# A nanobody interface with a HicA family toxin

The target was a HicA family toxin of a type II toxin-antitoxin system.

Target sequence: MGKHPDKHIRAALAYAERHGWAVVPSGKSAHAFCRLRCLQGHTEHQMSVWSTPRNPENHAKQIIRKVNECLPEQE

Starting nanobody, numbered sequentially along the chain: QVQLVESGGGLVQSGDSLRLSCTASGRTSRFDLMGWYRQAPGKRRELVADIDDDGDTDYADSVKGRFTISRDNTKDTVYLQMNSLKPEDTAVYYCNAFDLDDGSAYWGKGTQVTVSS

The predicted pose of the binder on its target:
């Protein structure tokens, strides 16, 4: 899977992976770049990451908020 | 060197109010997202509230109507006004800040809030 074109979304995706979220291919959706899901099996802790969001910076903030709702371990 | 410094925690009684503050030191630019998380003994860390640099907020359902987050972008400071506190709000409250430009996340050391019945 290639890199997302937006740097803020790339930073948010890297944050997600560092903190125990899976970045998985979007399947057949033309509008999604990938999907995020937590590795703890919480079905509500998923979101789509859009290829061309209307506001990429706001989209990146939503990724961060979602990841921070479910971190696998507290340090 | 960026550090987040929390203040305002303490021991209070049910129904009381507290105001937490968190100031980032050592940074010359604003964070894109700042907020508060809490962790009670035996529970996972949970979002309490966050606020972005445009003033858009998000709140946990359990605190809506009682807690208000605000931000002073000129000082890289975020506040949490906690009203009508309940014993269930007892936790360590952590400040969090995120910079989208370099992908850096920062966490404070936490401040204890204890609400007795």
């Amino acid at each position: 899977m290639g890199k997302h074109p937006d740097k803020h979304i790339r930073a948010a995706l890297a944050y997600a992976e560092r903190h125990g979220w899976a970045v998985v291919p979007s399947g057949k959706s033309a509008h999604a770049f990938c999907r995020l899901r937590c590795l703890q099996g919480h079905t509500e802790h998923q979101m789509s990451v859009w290829s061309t969001p209307r506001n990429p910076e706001n989209h990146a903030k939503q990724i961060i908020r979602k990841v921070n709702e479910c971190l696998p371990e507290q340090e | 060197q960026v550090q987040l410094v929390e203040s305002g925690g303490g021991l209070v009684q049910s129904g009381d109010s507290l105001r937490l503050s968190c100031t980032a030191s050592g940074r010359t630019s604003r964070f894109d997202l700042m907020g508060w998380y809490r962790q009670a003994p035996g529970k996972r860390r949970e979002l309490v509230a966050d606020i972005d640099d445009d003033g858009d907020t998000d709140y946990a359902d359990s605190v809506k109507g009682r807690f208000t987050i605000s931000r002073d972008n000129t000082k890289d400071t975020v506040y949490l006004q906690m009203n009508s506190l309940k014993p269930e709000d007892t936790a360590v409250y952590y400040c969090n800040a995120f910079d989208l430009d370099d992908g850096s996340a920062y966490w404070g050391k936490g401040t204890q809030v204890t609400v007795s019945s």

Nothing here was measured experimentally: all structures and effects on binding are computational predictions.

## CDR3 and CDR1 against the target helices

The first variant, G103A in the binder's CDR3, outperformed the starting design in silico and became the reference. Glycine had offered only a backbone hydrogen bond to target R18. Alanine kept that bond and laid its methyl group against target A11, plausibly filling a small nonpolar gap. Contacts also shifted elsewhere, with binder L47 reaching target R65 and E69 and binder D101 losing its bond to target H8, so the benefit may not have been purely local.

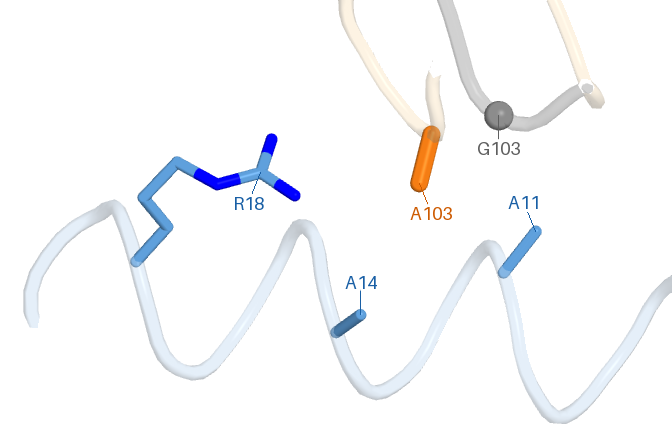
The G103A swap near target A11, A14 and R18, with the old side chain in gray, the new one in orange and target residues in blue. Only one of the repeated predictions is pictured each time, with dashes for its possible hydrogen bonds; a bond that most other predictions lack is treated as absent in the text.

With L100E, also in CDR3, the modelled interaction got stronger, and the swap was kept. Leucine had rested against target H8 and A11. Glutamate preserved this packing and added a hydrogen bond to the histidine, a likely source of the gain.

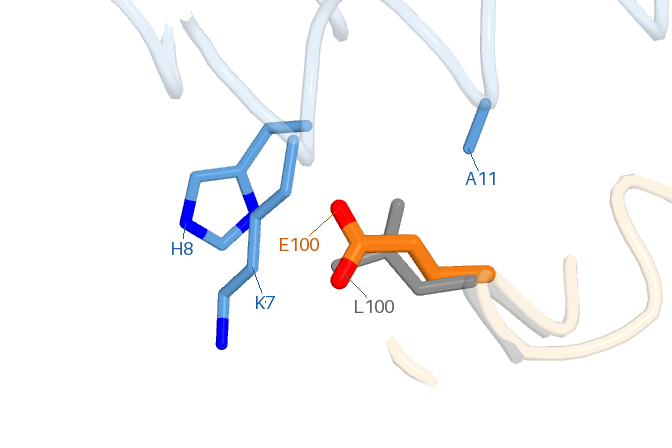
The L100E swap beside target K7, H8 and A11.

D32F in CDR1 and D102R in CDR3 together ranked better, and both entered the reference. Binder D32 had lacked a steady partner, whereas phenylalanine lay against target H8, E57, K61 and I64. Binder position 102 made the same backbone hydrogen bond to target R18 before and after. The ring, covering isoleucine and the aliphatic parts of charged side chains, was the likelier contributor, although neither swap was tested alone.

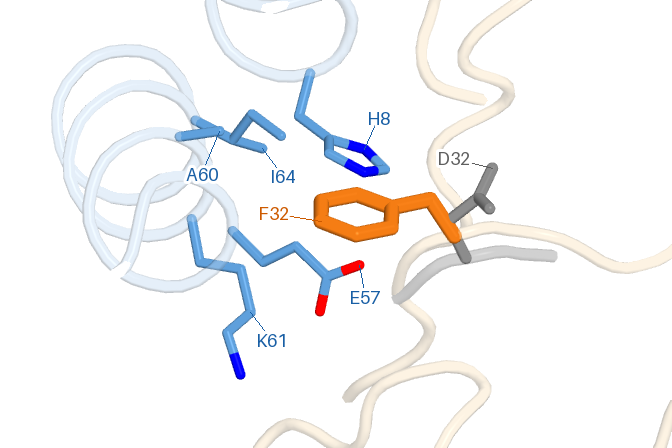
The D32F swap among target H8, E57, A60, K61 and I64.

The CDR3 pair N96D and A105W was predicted to destabilize the complex severely and was discarded. In the reference, binder N96 hydrogen-bonded to target N68, and binder A105 sat against target Y15. The variant could not be placed reliably on the target, so its contacts were unknown. Tryptophan may have been too large for the alanine's space, or the new charge may have been poorly accommodated.

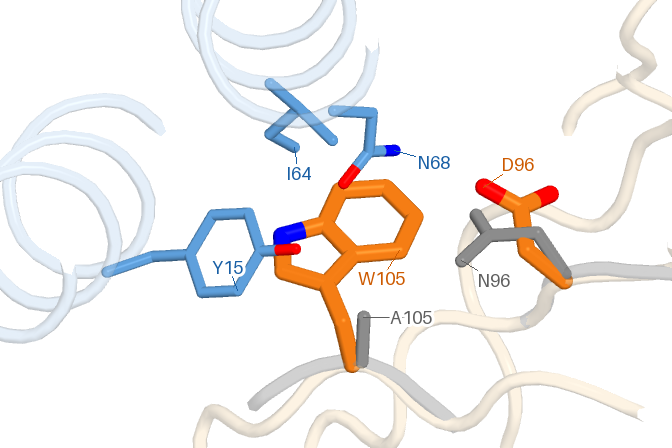
A105W and N96D laid onto the earlier design's pose, near target Y15, I64 and N68.

Combining F98Y and E100D in CDR3 left the ranking essentially unchanged, and neither was retained. Binder F98 had touched target A11, Y15 and I64. Tyrosine stayed against the latter two and hydrogen-bonded to the backbone of target A11 and A12, while aspartate reproduced glutamate's contacts with target H8. The new bonds may merely have repaid the cost of taking a hydroxyl out of water.

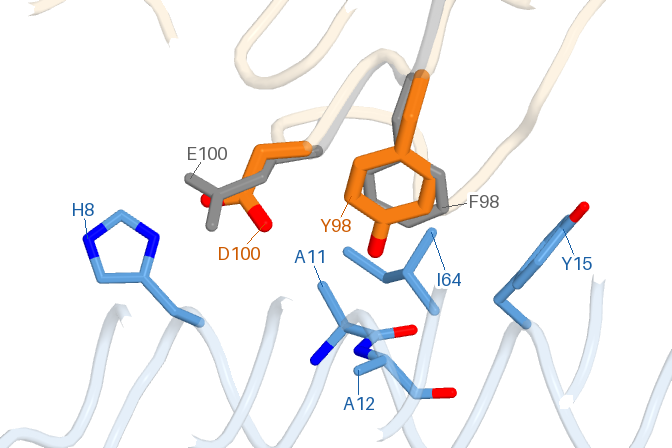
F98Y and E100D with target H8, A11, A12, Y15 and I64.

## CDR2 and neighboring positions

D54R in CDR2, together with E100V in CDR3, was predicted to strengthen binding, and this variant became the reference. Binder D54 had sat close to the like charge of target E57, and arginine turned that encounter into a salt bridge. Valine gave up the hydrogen bond to target H8 but packed against both H8 and A11, showing that the bond was dispensable in this combination. Charge relief, a compact nonpolar fit or both could have explained the gain.

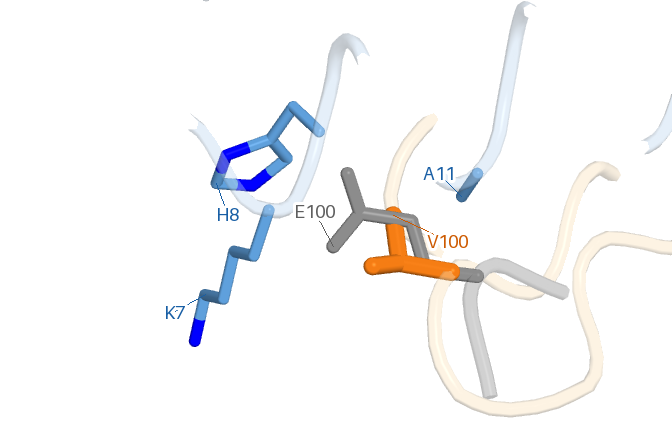
The E100V swap beside target K7, H8 and A11.

The CDR2 swap D52Y ranked about level with the reference and was not kept. Aspartate had formed a salt bridge with target K61 while lying near the negative target E57. Tyrosine leaned on both and hydrogen-bonded to target N58. Binder D50 and D58 picked up salt bridges to target K61, but D50 lost its bridge to target R65. These gains and losses apparently cancelled.

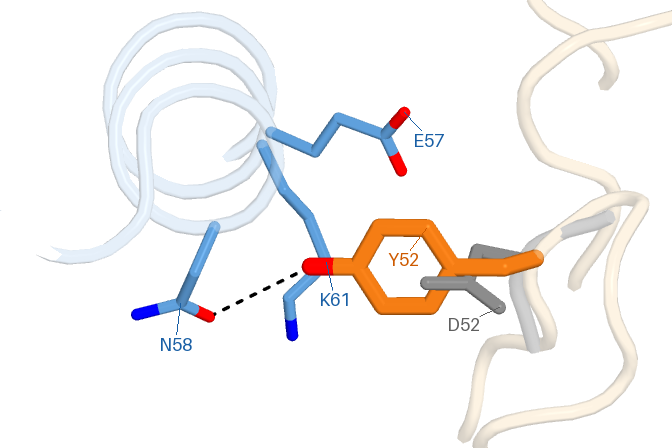
The D52Y swap near target E57, N58 and K61.

A variant carrying L33W in CDR1 and F98L in CDR3 underperformed by a wide margin in silico and was dropped. Binder L33 had lain against target K61 and I64, and binder F98 against target A11, Y15 and I64. No trustworthy binding arrangement emerged for the variant. Enlarging one side chain while shrinking the other may have disrupted their shared fit around target I64, but their separate effects were unresolved.

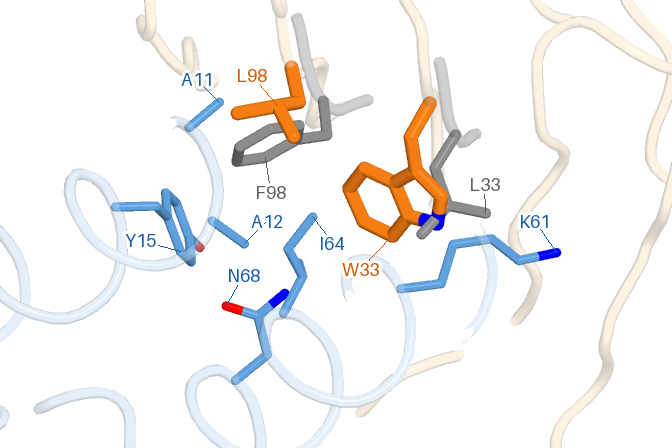
F98L and L33W with target A11, A12, Y15, K61, I64 and N68.

R54S in CDR2 made no appreciable difference to predicted binding, and arginine stayed. Serine lost the salt bridge to target E57 and found no stable replacement. The earlier gain therefore probably owed less to that bridge than to removal of the aspartate, introduction of binder V100, or both.

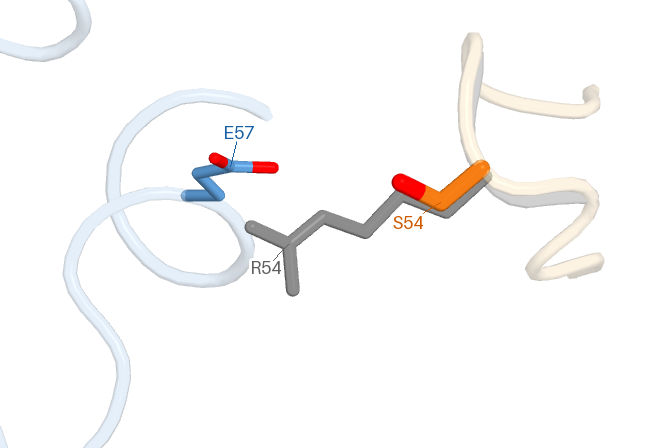
The R54S swap opposite target E57.

The modelled interaction was also about as strong after D56A in CDR2, which was not adopted. Aspartate and alanine each only grazed target K61, suggesting that the charge had contributed little from this position.

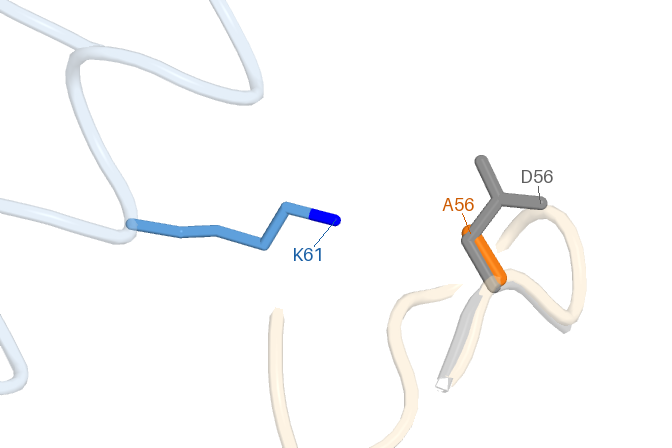
The D56A swap near target K61.

F32N in CDR1, paired with D53S in CDR2, was predicted to weaken binding, and the reference stood. Asparagine merely brushed target H8, giving up the ring's packing against H8, E57, K61 and I64. Serine removed a like charge near target E57 without forming a lasting contact, and binder D56 gained a salt bridge to target K61. The lost aromatic surface was the most plausible cause of the decline.

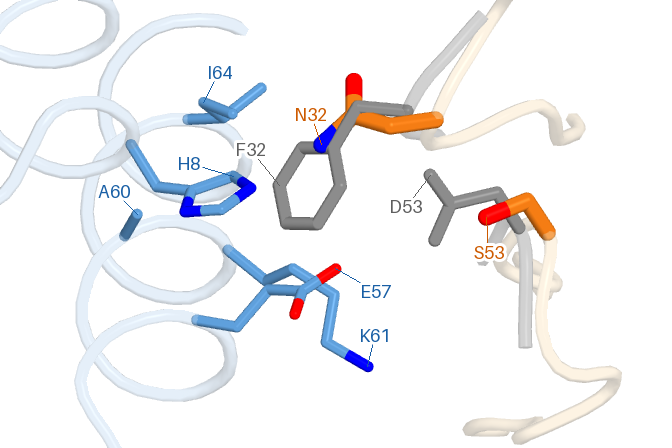
F32N and D53S with target H8, E57, A60, K61 and I64.

## The base of CDR3

N96L neither outperformed nor underperformed in silico, so asparagine was retained. Its hydrogen bond to target N68 gave way to a glancing leucine contact. Loss of that bond alone was thus unlikely to explain the result for N96D with A105W, leaving the added charge or bulk as better explanations.

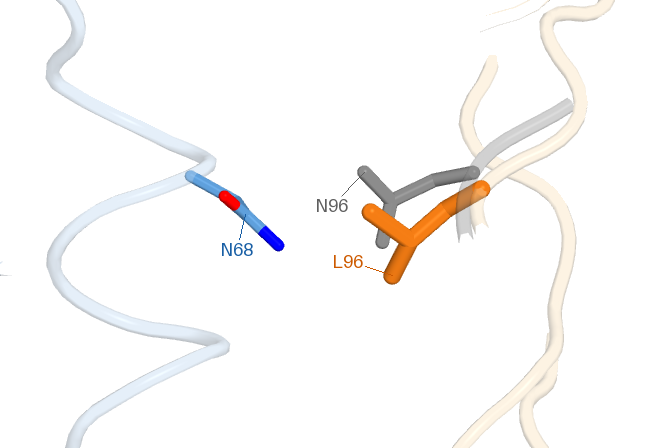
The N96L swap beside target N68.

## Loop contacts with charged target residues

Predicted stability was much the same with D56G in CDR2, and the swap was set aside. Like aspartate and alanine, glycine hardly reached target K61. Binder D52 no longer lay close to target E57, but this brought no evident benefit.

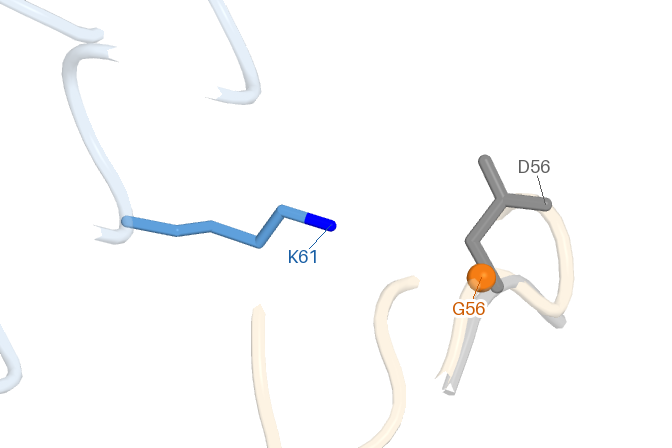
The D56G swap near target K61.

D53G, in the same loop, ranked alongside the reference and was not carried forward. It removed the negative charge near target E57 and made no persistent contact, so that repulsion was probably mild. Tolerance of this swap also supported the inference that F32N, rather than D53S, had driven the earlier decline.

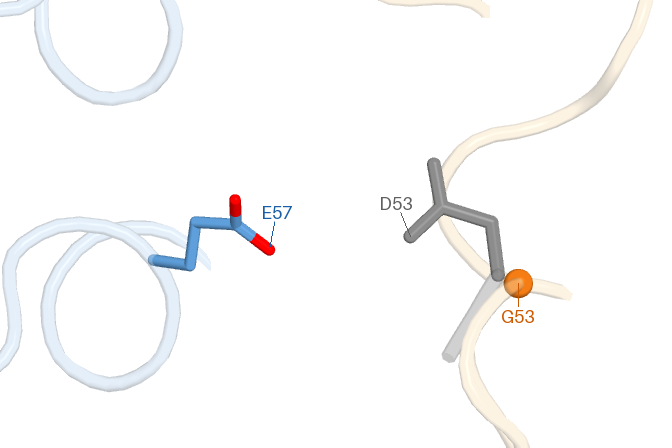
The D53G swap opposite target E57.

For D58Y in CDR2, predicted binding held roughly steady, and the reference was unchanged. Aspartate had both packed against target R65 and formed a salt bridge with it, whereas tyrosine kept only the packing. A ring against arginine may have compensated, or the bridge may have been worth little.

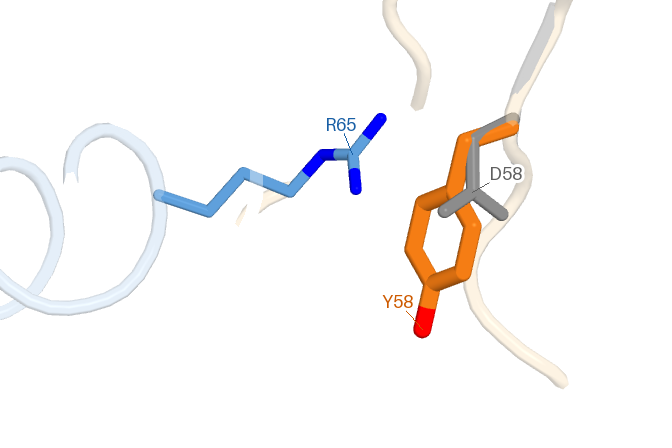
The D58Y swap beside target R65.

D53Y in CDR2 and S104D in CDR3 together produced no clear change in rank and were not retained. Tyrosine replaced the like-charge encounter with packing and a hydrogen bond to target E57. Binder S104 had hydrogen-bonded to target R18, while aspartate formed a salt bridge with it, packed against it and target Y15, and hydrogen-bonded to target H19. The richer contacts did not explain the flat outcome.

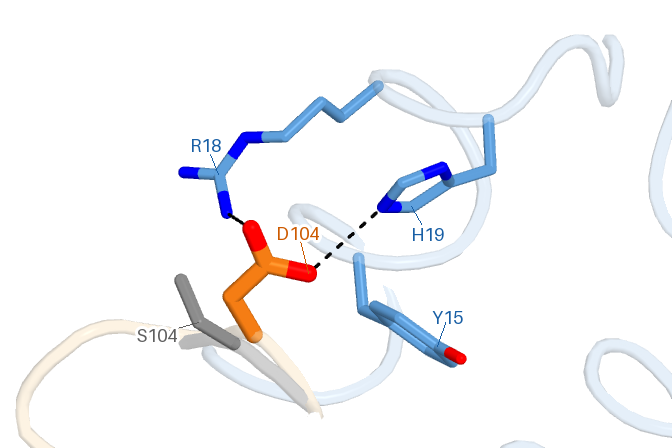
The S104D swap near target Y15, R18 and H19.

## The complex and the target's preferences

The best design overall was the reference established by D54R and E100V. It differed from the start by D32F, D54R, L100V, D102R and G103A and ranked far better, although its interface was predicted with only moderate confidence.

Final sequence: QVQLVESGGGLVQSGDSLRLSCTASGRTSRFFLMGWYRQAPGKRRELVADIDDRGDTDYADSVKGRFTISRDNTKDTVYLQMNSLKPEDTAVYYCNAFDVDRASAYWGKGTQVTVSS

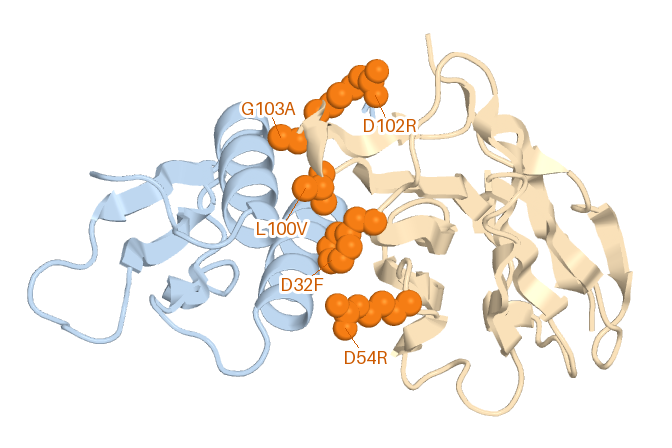
The whole final complex, with the target in pale blue, the binder in pale orange and side chains that differ from the start as orange spheres.

The predictions favored close nonpolar packing over the helical surface formed by target H8, A11, Y15, K61 and I64. This meant an aromatic ring at binder 32, leucine at 33, a ring at 98, and small side chains at 103 and 105. At binder 100, glutamate ranked above leucine, and valine served in the best design. Framework residues Y37, L47 and W107 of the binder extended the interface across target R65, N68, E69 and L71, but were never varied.

Polar contacts appeared more negotiable. Binder D50, D52 and D58 paired with target K61 and R65, yet individual bonds from binder 52, 54, 58 and 96 could be lost or exchanged with little predicted effect. Binder 53 and 56 were similarly tolerant, and a positive or neutral residue suited 54, opposite target E57. The combinations to avoid were those that put a small polar residue in place of the ring at binder 32, enlarged 33 while shrinking 98, or paired a negative charge at 96 with bulk at 105.